# Reading mutations in a nanobody against ribonuclease P protein

The target is the protein component of ribonuclease P, the enzyme that trims precursor tRNAs, from Rhodocyclales.

Target sequence: MSRVHQAEQAAVVSYAYPRTYRLCKTDDYSSVFAFRKAIRGRYFMLHYRPNGGSSARFGAVIAKRLAKRAVQRNLLKRLGRETFRLRRDDLPGCDLILRLNASVKGASKAQLREDIVTLLQRLPR

Starting nanobody: QLQLVESGGGLVQAGGSMRLSCAASRNIEDYFVGWHRQAPGKQRELVAKIFYEFIEYADSVKGRFTISRDNTKNTVYLQMNSLKVEDTAVYYCAAEPGDSQPEYWGQGTQVTVSS

Co-folded model of the target and the binder:
Amino acid sequence: MSRVHQAEQAAVVSYAYPRTYRLCKTDDYSSVFAFRKAIRGRYFMLHYRPNGGSSARFGAVIAKRLAKRAVQRNLLKRLGRETFRLRRDDLPGCDLILRLNASVKGASKAQLREDIVTLLQRLPR
Amino acid sequence: QLQLVESGGGLVQAGGSMRLSCAASRNIEDYFVGWHRQAPGKQRELVAKIFYEFIEYADSVKGRFTISRDNTKNTVYLQMNSLKVEDTAVYYCAAEPGDSQPEYWGQGTQVTVSS
């Protein structure tokens, strides 16, 4: 279990999303990407790395080149976090990064959520 | 290949400010980009690193330095305020991809803080 005491806490304090389930540091993200495992969905890509624990941790990154407006990027991040939170007890002990990999033009919220659900279900056990 | 070019270094009096720039030859939005520094006789150390909204600083520069980036210009900045003689070093920009090696480095820019 890791705790982040600083600027991340200030940036996300309005969300009821315990730190034990979040990727908060650049090194956390770097370690997942260096593992080079990913599952491709219709809109998202899910990068993952086993973390040796019993609980999954989650982070999301949304490139501005694919979602130009900040409100849109925040909406996509919240959708990822909500979907993860609701399924957390059924996930293997992996650190997870959800990354936008295609335009979401024309996609409904339901389609985006289902893409994320499918990705989480495809994690190796 | 990714090329990084640092600029903005020079001589400044203690208490002063300086802004360093790291211009990349292509889009670096998905890169971890950091500023490192090496003072004479010392090991190179991380000063600041940025990846999307995630930012880390060395304890010695917190509250004085600010890292930022402009993806439309493929540029990462280091705003250095309240400079101290101890900040004198060659400052290097480094970028690494989020999912692979290698790490790319610029040639460095000298920052000299005089008392």
């Amino acid at each position: 279990m890791s705790r982040v005491h600083q600027a991340e806490q200030a940036a996300v304090v309005s969300y009821a999303y315990p730190r034990t389930y979040r990727l908060c540091k650049t090194d956390d993200y770097s370690s997942v990407f260096a593992f080079r495992k990913a599952i491709r969905g219709r809109y998202f890509m899910l990068h993952y790395r086993p973390n040796g624990g019993s609980s999954a941790r989650f982070g999301a990154v949304i490139a501005k080149r694919l979602a130009k407006r900040a409100v849109q990027r925040n909406l996509l991040k919240r959708l990822g976090r909500e979907t993860f939170r609701l399924r957390r007890d059924d996930l293997p002990g992996c650190d997870l990064i959800l990354r936008l990999n295609a335009s979401v033009k024309g996609a409904s919220k339901a389609q985006l959520r289902e893409d994320i659900v499918t990705l989480l279900q495809r994690l190796p056990r | 290949q990714l090329q990084l070019v640092e600029s903005g270094g020079g001589l400044v009096q203690a208490g002063g400010s300086m802004r360093l720039s790291c211009a990349a030859s292509r889009n670096i939005e998905d890169y971890f980009v950091g500023w490192h520094r090496q003072a004479p006789g010392k090991q190179r150390e991380l000063v600041a690193k940025i990846f999307y909204e995630f930012i880390e600083y060395a304890d010695s520069v917190k509250g004085r330095f600010t890292i930022s980036r402009d993806n439309t210009k493929n540029t990462v900045y280091l705003q250095m305020n309240s400079l101290k003689v101890e900040d004198t070093a060659v400052y290097y920009c480094a970028a690494e991809p989020g999912d692979s090696q290698p790490e790319y480095w610029g040639q460095g820019t000298q920052v000299t803080v005089s008392s």

The target site centres on a helix bearing Thr26, Asp27, Tyr29, Ser30 and Phe33. Strands contribute His47, Val61 and Arg99, a loop adds Ala63, Lys64 and Arg65, and another helix supplies Lys77.

All structures and binding effects described here are computed rather than measured. Numbering is sequential along each chain and follows no antibody scheme. Each mutant of the binder is compared with the template, the best design so far.

## Glu53Val

Problem: Relative to the starting design, would Glu53Val in CDR2 be expected to raise or lower binding?

Solution: Neither; binding is likely about unchanged, and the template keeps Glu53. Valine gives up the salt bridge to target Lys77 and only grazes Thr26. The pose shifts: binder Glu29 loses target Ala63 and Lys64, while binder Asp30 and Phe51 gain packing against target Arg65 and Arg99 respectively, perhaps compensating.

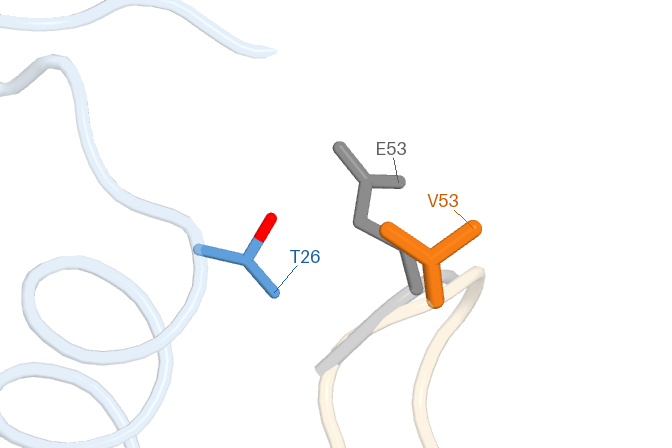
Glu53Val beside target Thr26, with the old binder laid onto the new pose, the old side chain gray, the new one orange and target residues blue. Here and below, any dashes link polar atoms that lie close in one sampled model; the text follows the consensus of the predictions, so the two can differ.

## Glu29Asp

Problem: What does Glu29Asp in CDR1 do to the predicted strength of the complex?

Solution: Nothing notable, so Glu29 stays. The shorter acid keeps the salt bridge to target Arg65, but loses the packing against Ala63 and Lys64 and the hydrogen bond to the Lys64 backbone. New contacts elsewhere, such as binder Tyr52 against target Ile62, may offset this.

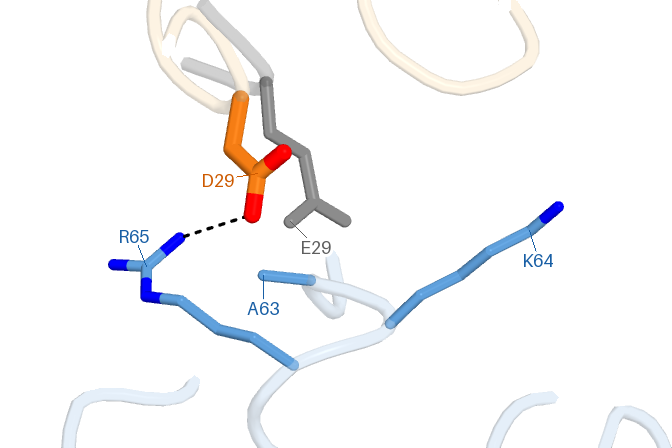
Glu29Asp with target Ala63, Lys64 and Arg65.

## Phe32Ser

Problem: Is Phe32Ser in CDR1 predicted to favour binding or disfavour it?

Solution: Disfavour it, and Phe32 stays. The ring lies against target Thr26, Tyr29, Ser30 and Phe33, a surface that a small polar serine probably cannot cover. This mutant cannot be placed reliably on the target.

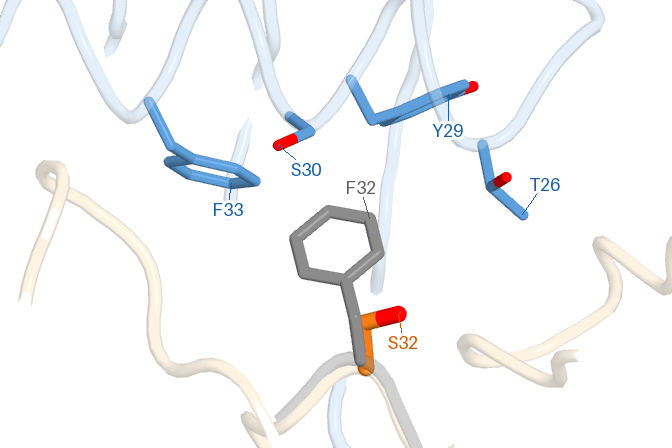
Phe32Ser laid onto the template's pose, with target Thr26, Tyr29, Ser30 and Phe33.

## Glu53Asp

Problem: Would you say Glu53Asp pushes the modelled affinity up or down?

Solution: Down, so Glu53 remains. Glutamate pairs with target Lys77, whereas the aspartate mutant has no dependable pose. Valine gives up that salt bridge at no evident cost, so the contacts do not explain this result.

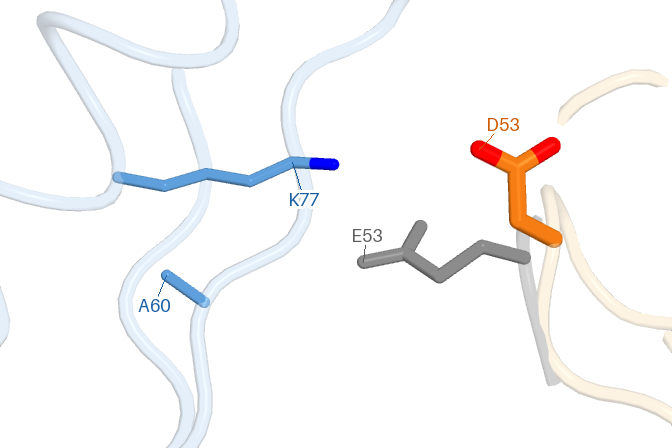
Glu53Asp laid onto the template's pose, with target Ala60 and Lys77.

## Gly98Met

Problem: Would Gly98Met in CDR3 be expected to raise or lower binding?

Solution: Raise it greatly, and this mutant becomes the template. Glycine only skims target Ser30, Phe33 and Ala34, while methionine settles against Phe33 and Arg99. Its flexible, nonpolar side chain plausibly covers surface that glycine leaves bare. Binder Phe51 also gains contact with target Val61.

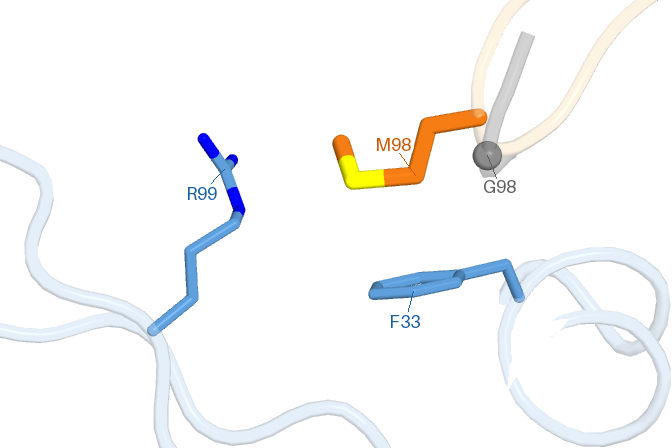
Gly98Met with target Phe33 and Arg99.

## Phe32Leu

Problem: What does Phe32Leu do to the computed strength of the complex?

Solution: Weakens it, so Phe32 is retained. Leucine still meets target Thr26 and Ser30 but loses Tyr29 and Phe33. Being hydrophobic seems insufficient here without the reach to meet those aromatic rings.

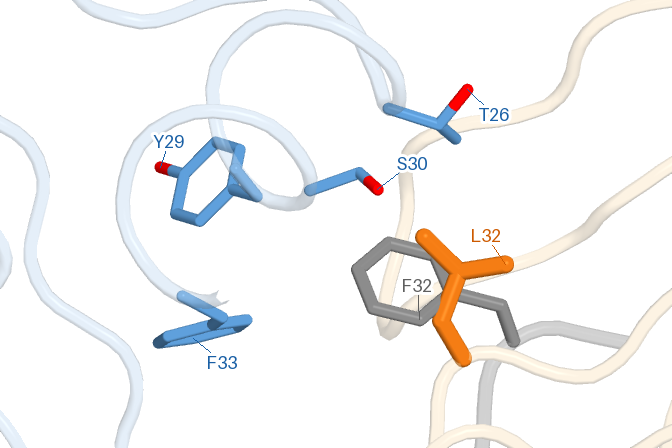
Phe32Leu with target Thr26, Tyr29, Ser30 and Phe33.

## Phe54Leu

Problem: Does Phe54Leu in CDR2 favour or disfavour predicted binding?

Solution: Neither, it seems, and the template stands. Phenylalanine rests against target Cys24 and Tyr29, and leucine against Thr26 and Tyr29. An aromatic ring appears dispensable at this position.

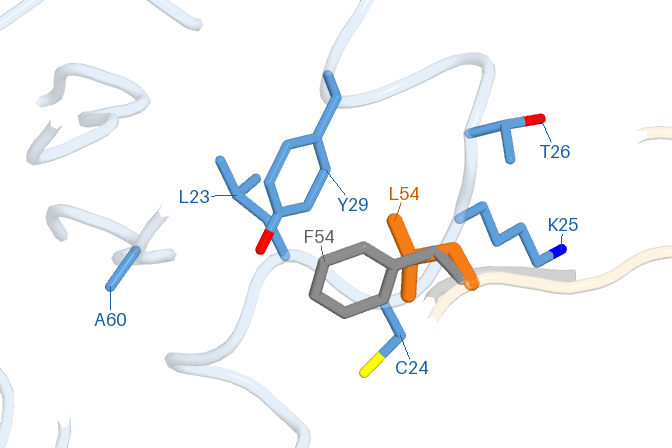
Phe54Leu with target residues including Cys24, Thr26 and Tyr29.

## Asp99Phe

Problem: In your view, does Asp99Phe in CDR3 push the predicted affinity up or down?

Solution: Up, and Phe99 joins the template. Aspartate offers a hydrogen bond from its backbone to target Arg36. Phenylalanine instead lies against target Phe33, His47 and Arg99, whose rings and flat guanidinium group probably suit an aromatic partner.

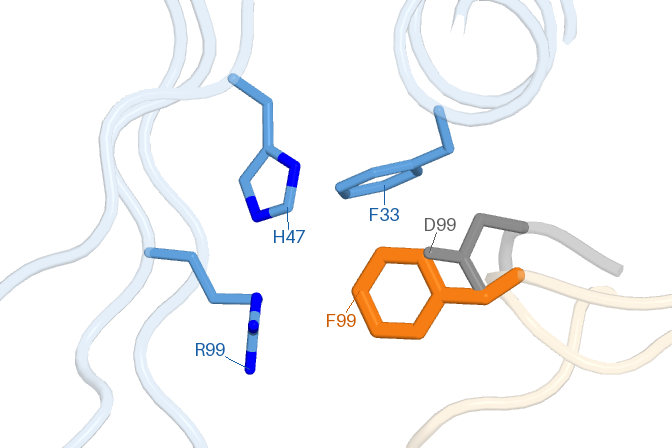
Binder mutation Asp99Phe with target Phe33, His47 and Arg99.

## Glu56Asp

Problem: Relative to the template, should we expect Glu56Asp in CDR2 to raise or lower binding?

Solution: Raise it, most likely, so Asp56 is carried forward. Both acids sit against target Lys25 and Thr26 and hydrogen-bond to the backbone and side chain of Thr26. Glutamate, however, brings its negative charge close to target Asp27. One methylene shorter, aspartate appears to ease that repulsion while keeping the bonds.

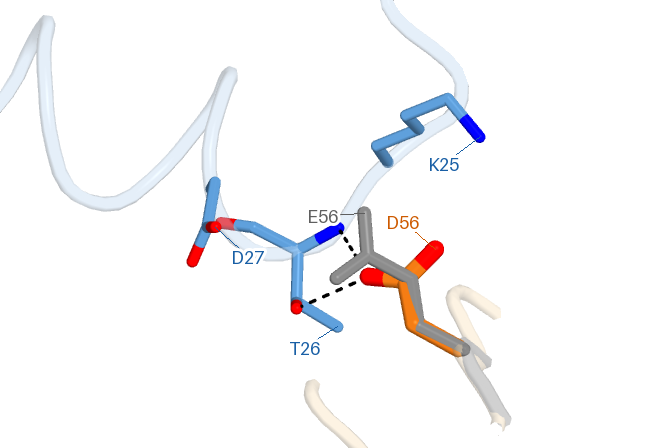
Glu56Asp with target Lys25, Thr26 and Asp27.

## Phe32Ser on the updated template

Problem: With binder Asp56, Met98 and Phe99 in place, what does Phe32Ser do to the modelled strength of the complex?

Solution: Weakens it sharply, and Phe32 stays. Packing across target Thr26, Tyr29, Ser30 and Phe33 dwindles to a faint touch on Thr26. The gains elsewhere apparently cannot substitute for this ring.

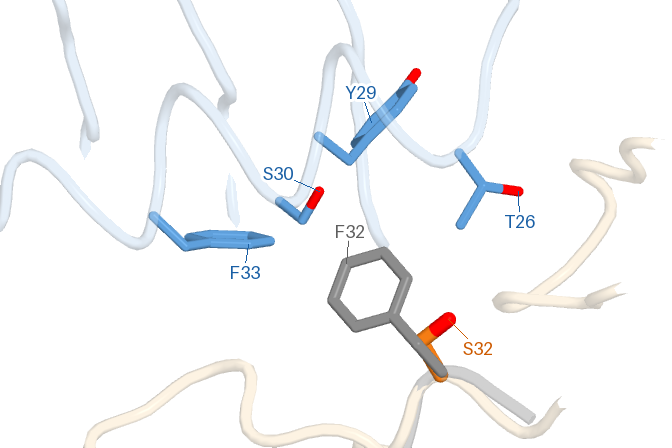
Phe32Ser with target Thr26, Tyr29, Ser30 and Phe33.

## Phe54Glu

Problem: Is Phe54Glu expected to favour binding or disfavour it?

Solution: Neither, apparently, so the template is unchanged. Phenylalanine now leans on target Tyr29; glutamate keeps that contact and adds Cys24, while binder Phe51 picks up target Thr26. Tolerance of a charge suggests that position 54 is partly exposed to water.

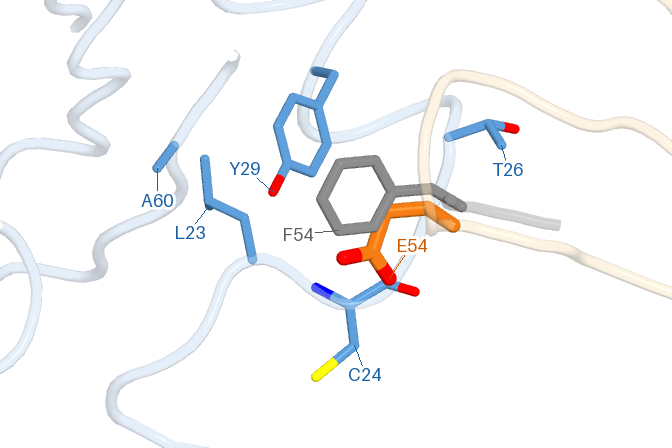
Phe54Glu with target residues including Cys24, Thr26 and Tyr29.

## Ser100Thr

Problem: Which way do you think Ser100Thr in CDR3 moves the computed affinity?

Solution: Neither direction, it seems, and Ser100 remains. Serine has no lasting contact with the target, and threonine merely brushes target Arg36, so the added methyl group probably has little to engage.

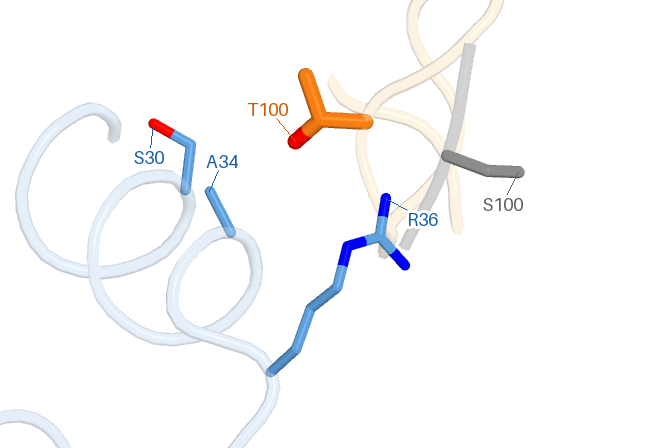
Ser100Thr with target Ser30, Ala34 and Arg36.

## Phe32Thr + Tyr52Glu

Problem: Would Phe32Thr + Tyr52Glu, in CDR1 and CDR2, be expected to raise or lower binding?

Solution: Lower it greatly, and neither mutation is kept. The pair removes the Phe32 ring from the target helix and the Tyr52 ring from target Val61 and Ala63, and no trustworthy pose emerges. Other replacements of Phe32 make that mutation a suspect, but its share cannot be separated from that of Tyr52Glu.

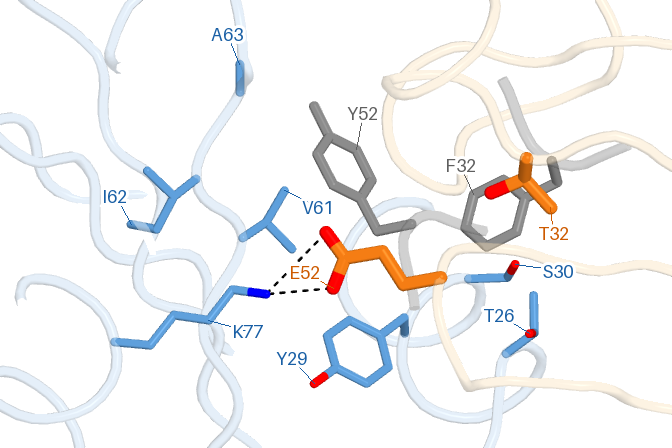
Phe32Thr + Tyr52Glu with target residues including Thr26, Tyr29, Val61 and Ala63.

## Phe51Arg

Problem: What does Phe51Arg in CDR2 do to the predicted strength of the complex?

Solution: Weakens it severely, so Phe51 stays. The ring nestles against target Tyr29, Phe33 and Val61. Burying a charge in that largely nonpolar patch is probably costly, although the mutant's pose is too uncertain to show where arginine goes.

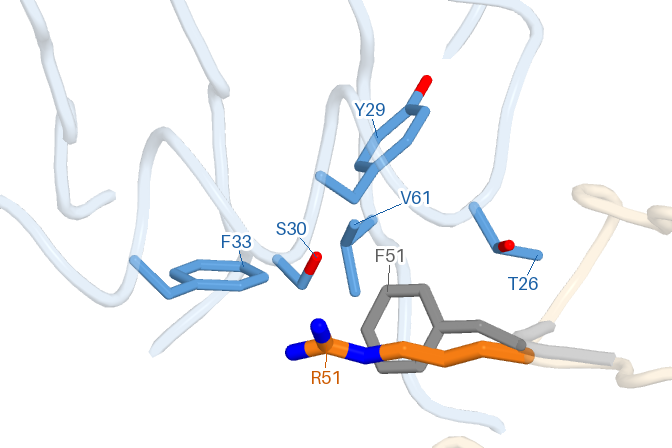
Phe51Arg laid onto the template's pose, with target residues including Tyr29, Phe33 and Val61.

## Asp56Tyr

Problem: Does Asp56Tyr favour or disfavour modelled binding?

Solution: Disfavours it, and Asp56 is retained. Tyrosine only grazes target Thr26, giving up the hydrogen bonds there and the packing against Lys25. Binder Phe32 and Lys49 also lose their packing against target Thr26, so the disturbance seems to spread.

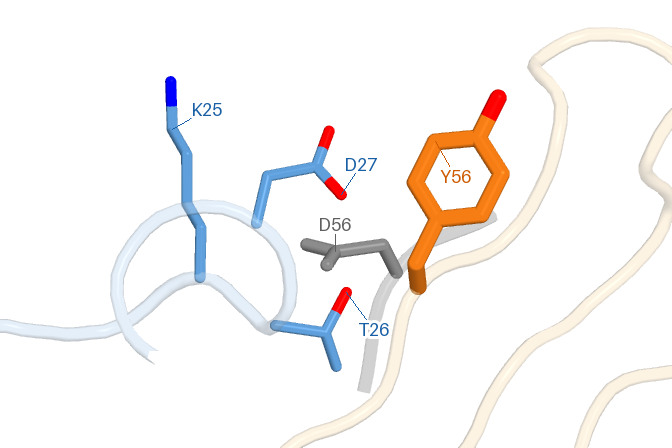
Asp56Tyr with target Lys25, Thr26 and Asp27.

## Asp56Leu

Problem: What is your guess: does Asp56Leu push the predicted affinity up or down?

Solution: Far down, so Asp56 stays. Leucine resembles aspartate in shape, but its side chain cannot hydrogen-bond and scarcely meets target Thr26 and Asp27. Binder Phe32 and Lys49 again lose target Thr26, though binder Phe54 gains it. This position probably needs polar chemistry as well as fit.

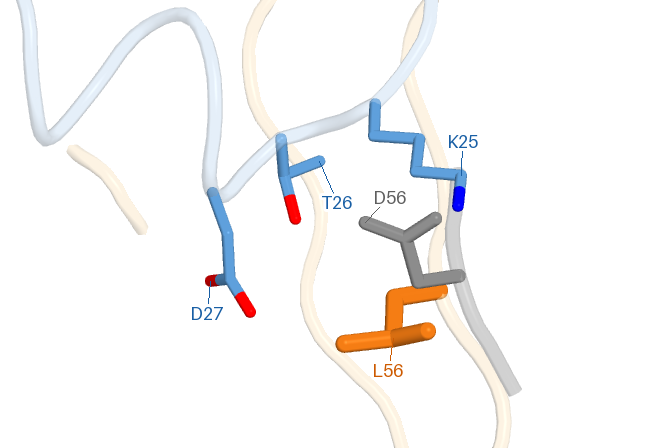
Asp56Leu with target Lys25, Thr26 and Asp27.

## Phe32Ala

Problem: Compared with the template, would Phe32Ala be expected to raise or lower binding?

Solution: Lower it by a wide margin, and Phe32 remains. Of the ring's contacts along the target helix, alanine keeps just a light touch on Ser30. Binder Phe51 gains target Thr26, apparently too little to make up for the missing bulk.

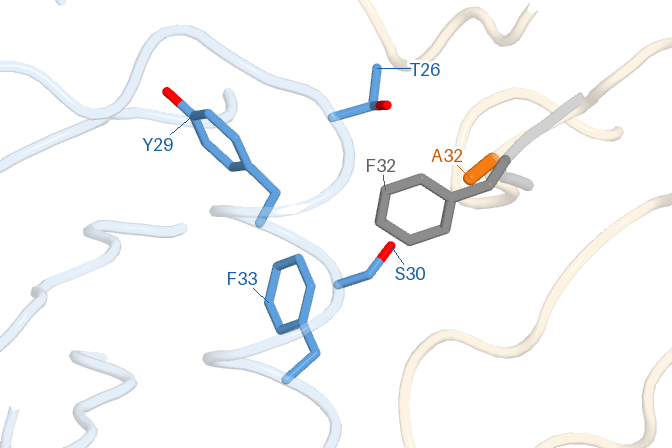
Phe32Ala with target Thr26, Tyr29, Ser30 and Phe33.

## Phe54Ile + Pro102Arg

Problem: What does Phe54Ile + Pro102Arg, in CDR2 and CDR3, do to the computed strength of the complex?

Solution: Strengthens it, and both mutations enter the template. Where phenylalanine meets target Tyr29, isoleucine also reaches Lys25 and Thr26. Binder position 102 has no persistent target contact before or after. The broader packing may help, but arginine could also act through loop shape or overall charge, so neither mutation can take the credit alone.

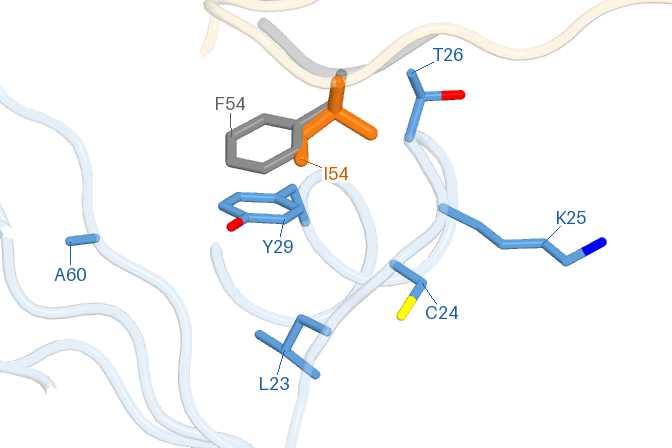
Phe54Ile with target residues including Lys25, Thr26 and Tyr29.

## What this target wants from a binder

The best design carries Phe54Ile + Glu56Asp + Gly98Met + Asp99Phe + Pro102Arg. It is predicted to bind far better than the start, with a confidently modelled interface.

Final nanobody: QLQLVESGGGLVQAGGSMRLSCAASRNIEDYFVGWHRQAPGKQRELVAKIFYEIIDYADSVKGRFTISRDNTKNTVYLQMNSLKVEDTAVYYCAAEPMFSQREYWGQGTQVTVSS

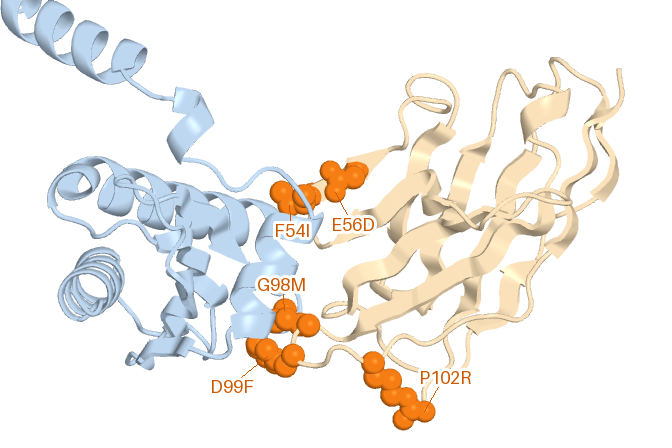
The final complex, with the target pale blue, the binder pale orange and side chains that differ from the start as orange spheres.

The predictions favour a nonpolar, largely aromatic core around target Tyr29 and Phe33. Binder Phe32 and Phe51 meet both rings, while Met98 and Phe99 extend the cover from target Phe33 toward Arg99. At binder position 56 they favour aspartate, which hydrogen-bonds to target Thr26 while staying clear of Asp27.

Around this core, binder Tyr52 covers target Val61 and Ala63. Salt bridges join binder Glu29 and Asp30 to target Arg65, binder Lys49 to target Asp27, and binder Glu53 to target Lys77. There is some latitude in the binder: position 29 accepts aspartate, 53 valine, 54 leucine or glutamate, and 100 threonine.

The predictions argue against shrinking binder Phe32, putting arginine at 51, shortening Glu53 to aspartate, or trading the hydrogen bonds of Asp56 for a hydrophobic or aromatic side chain.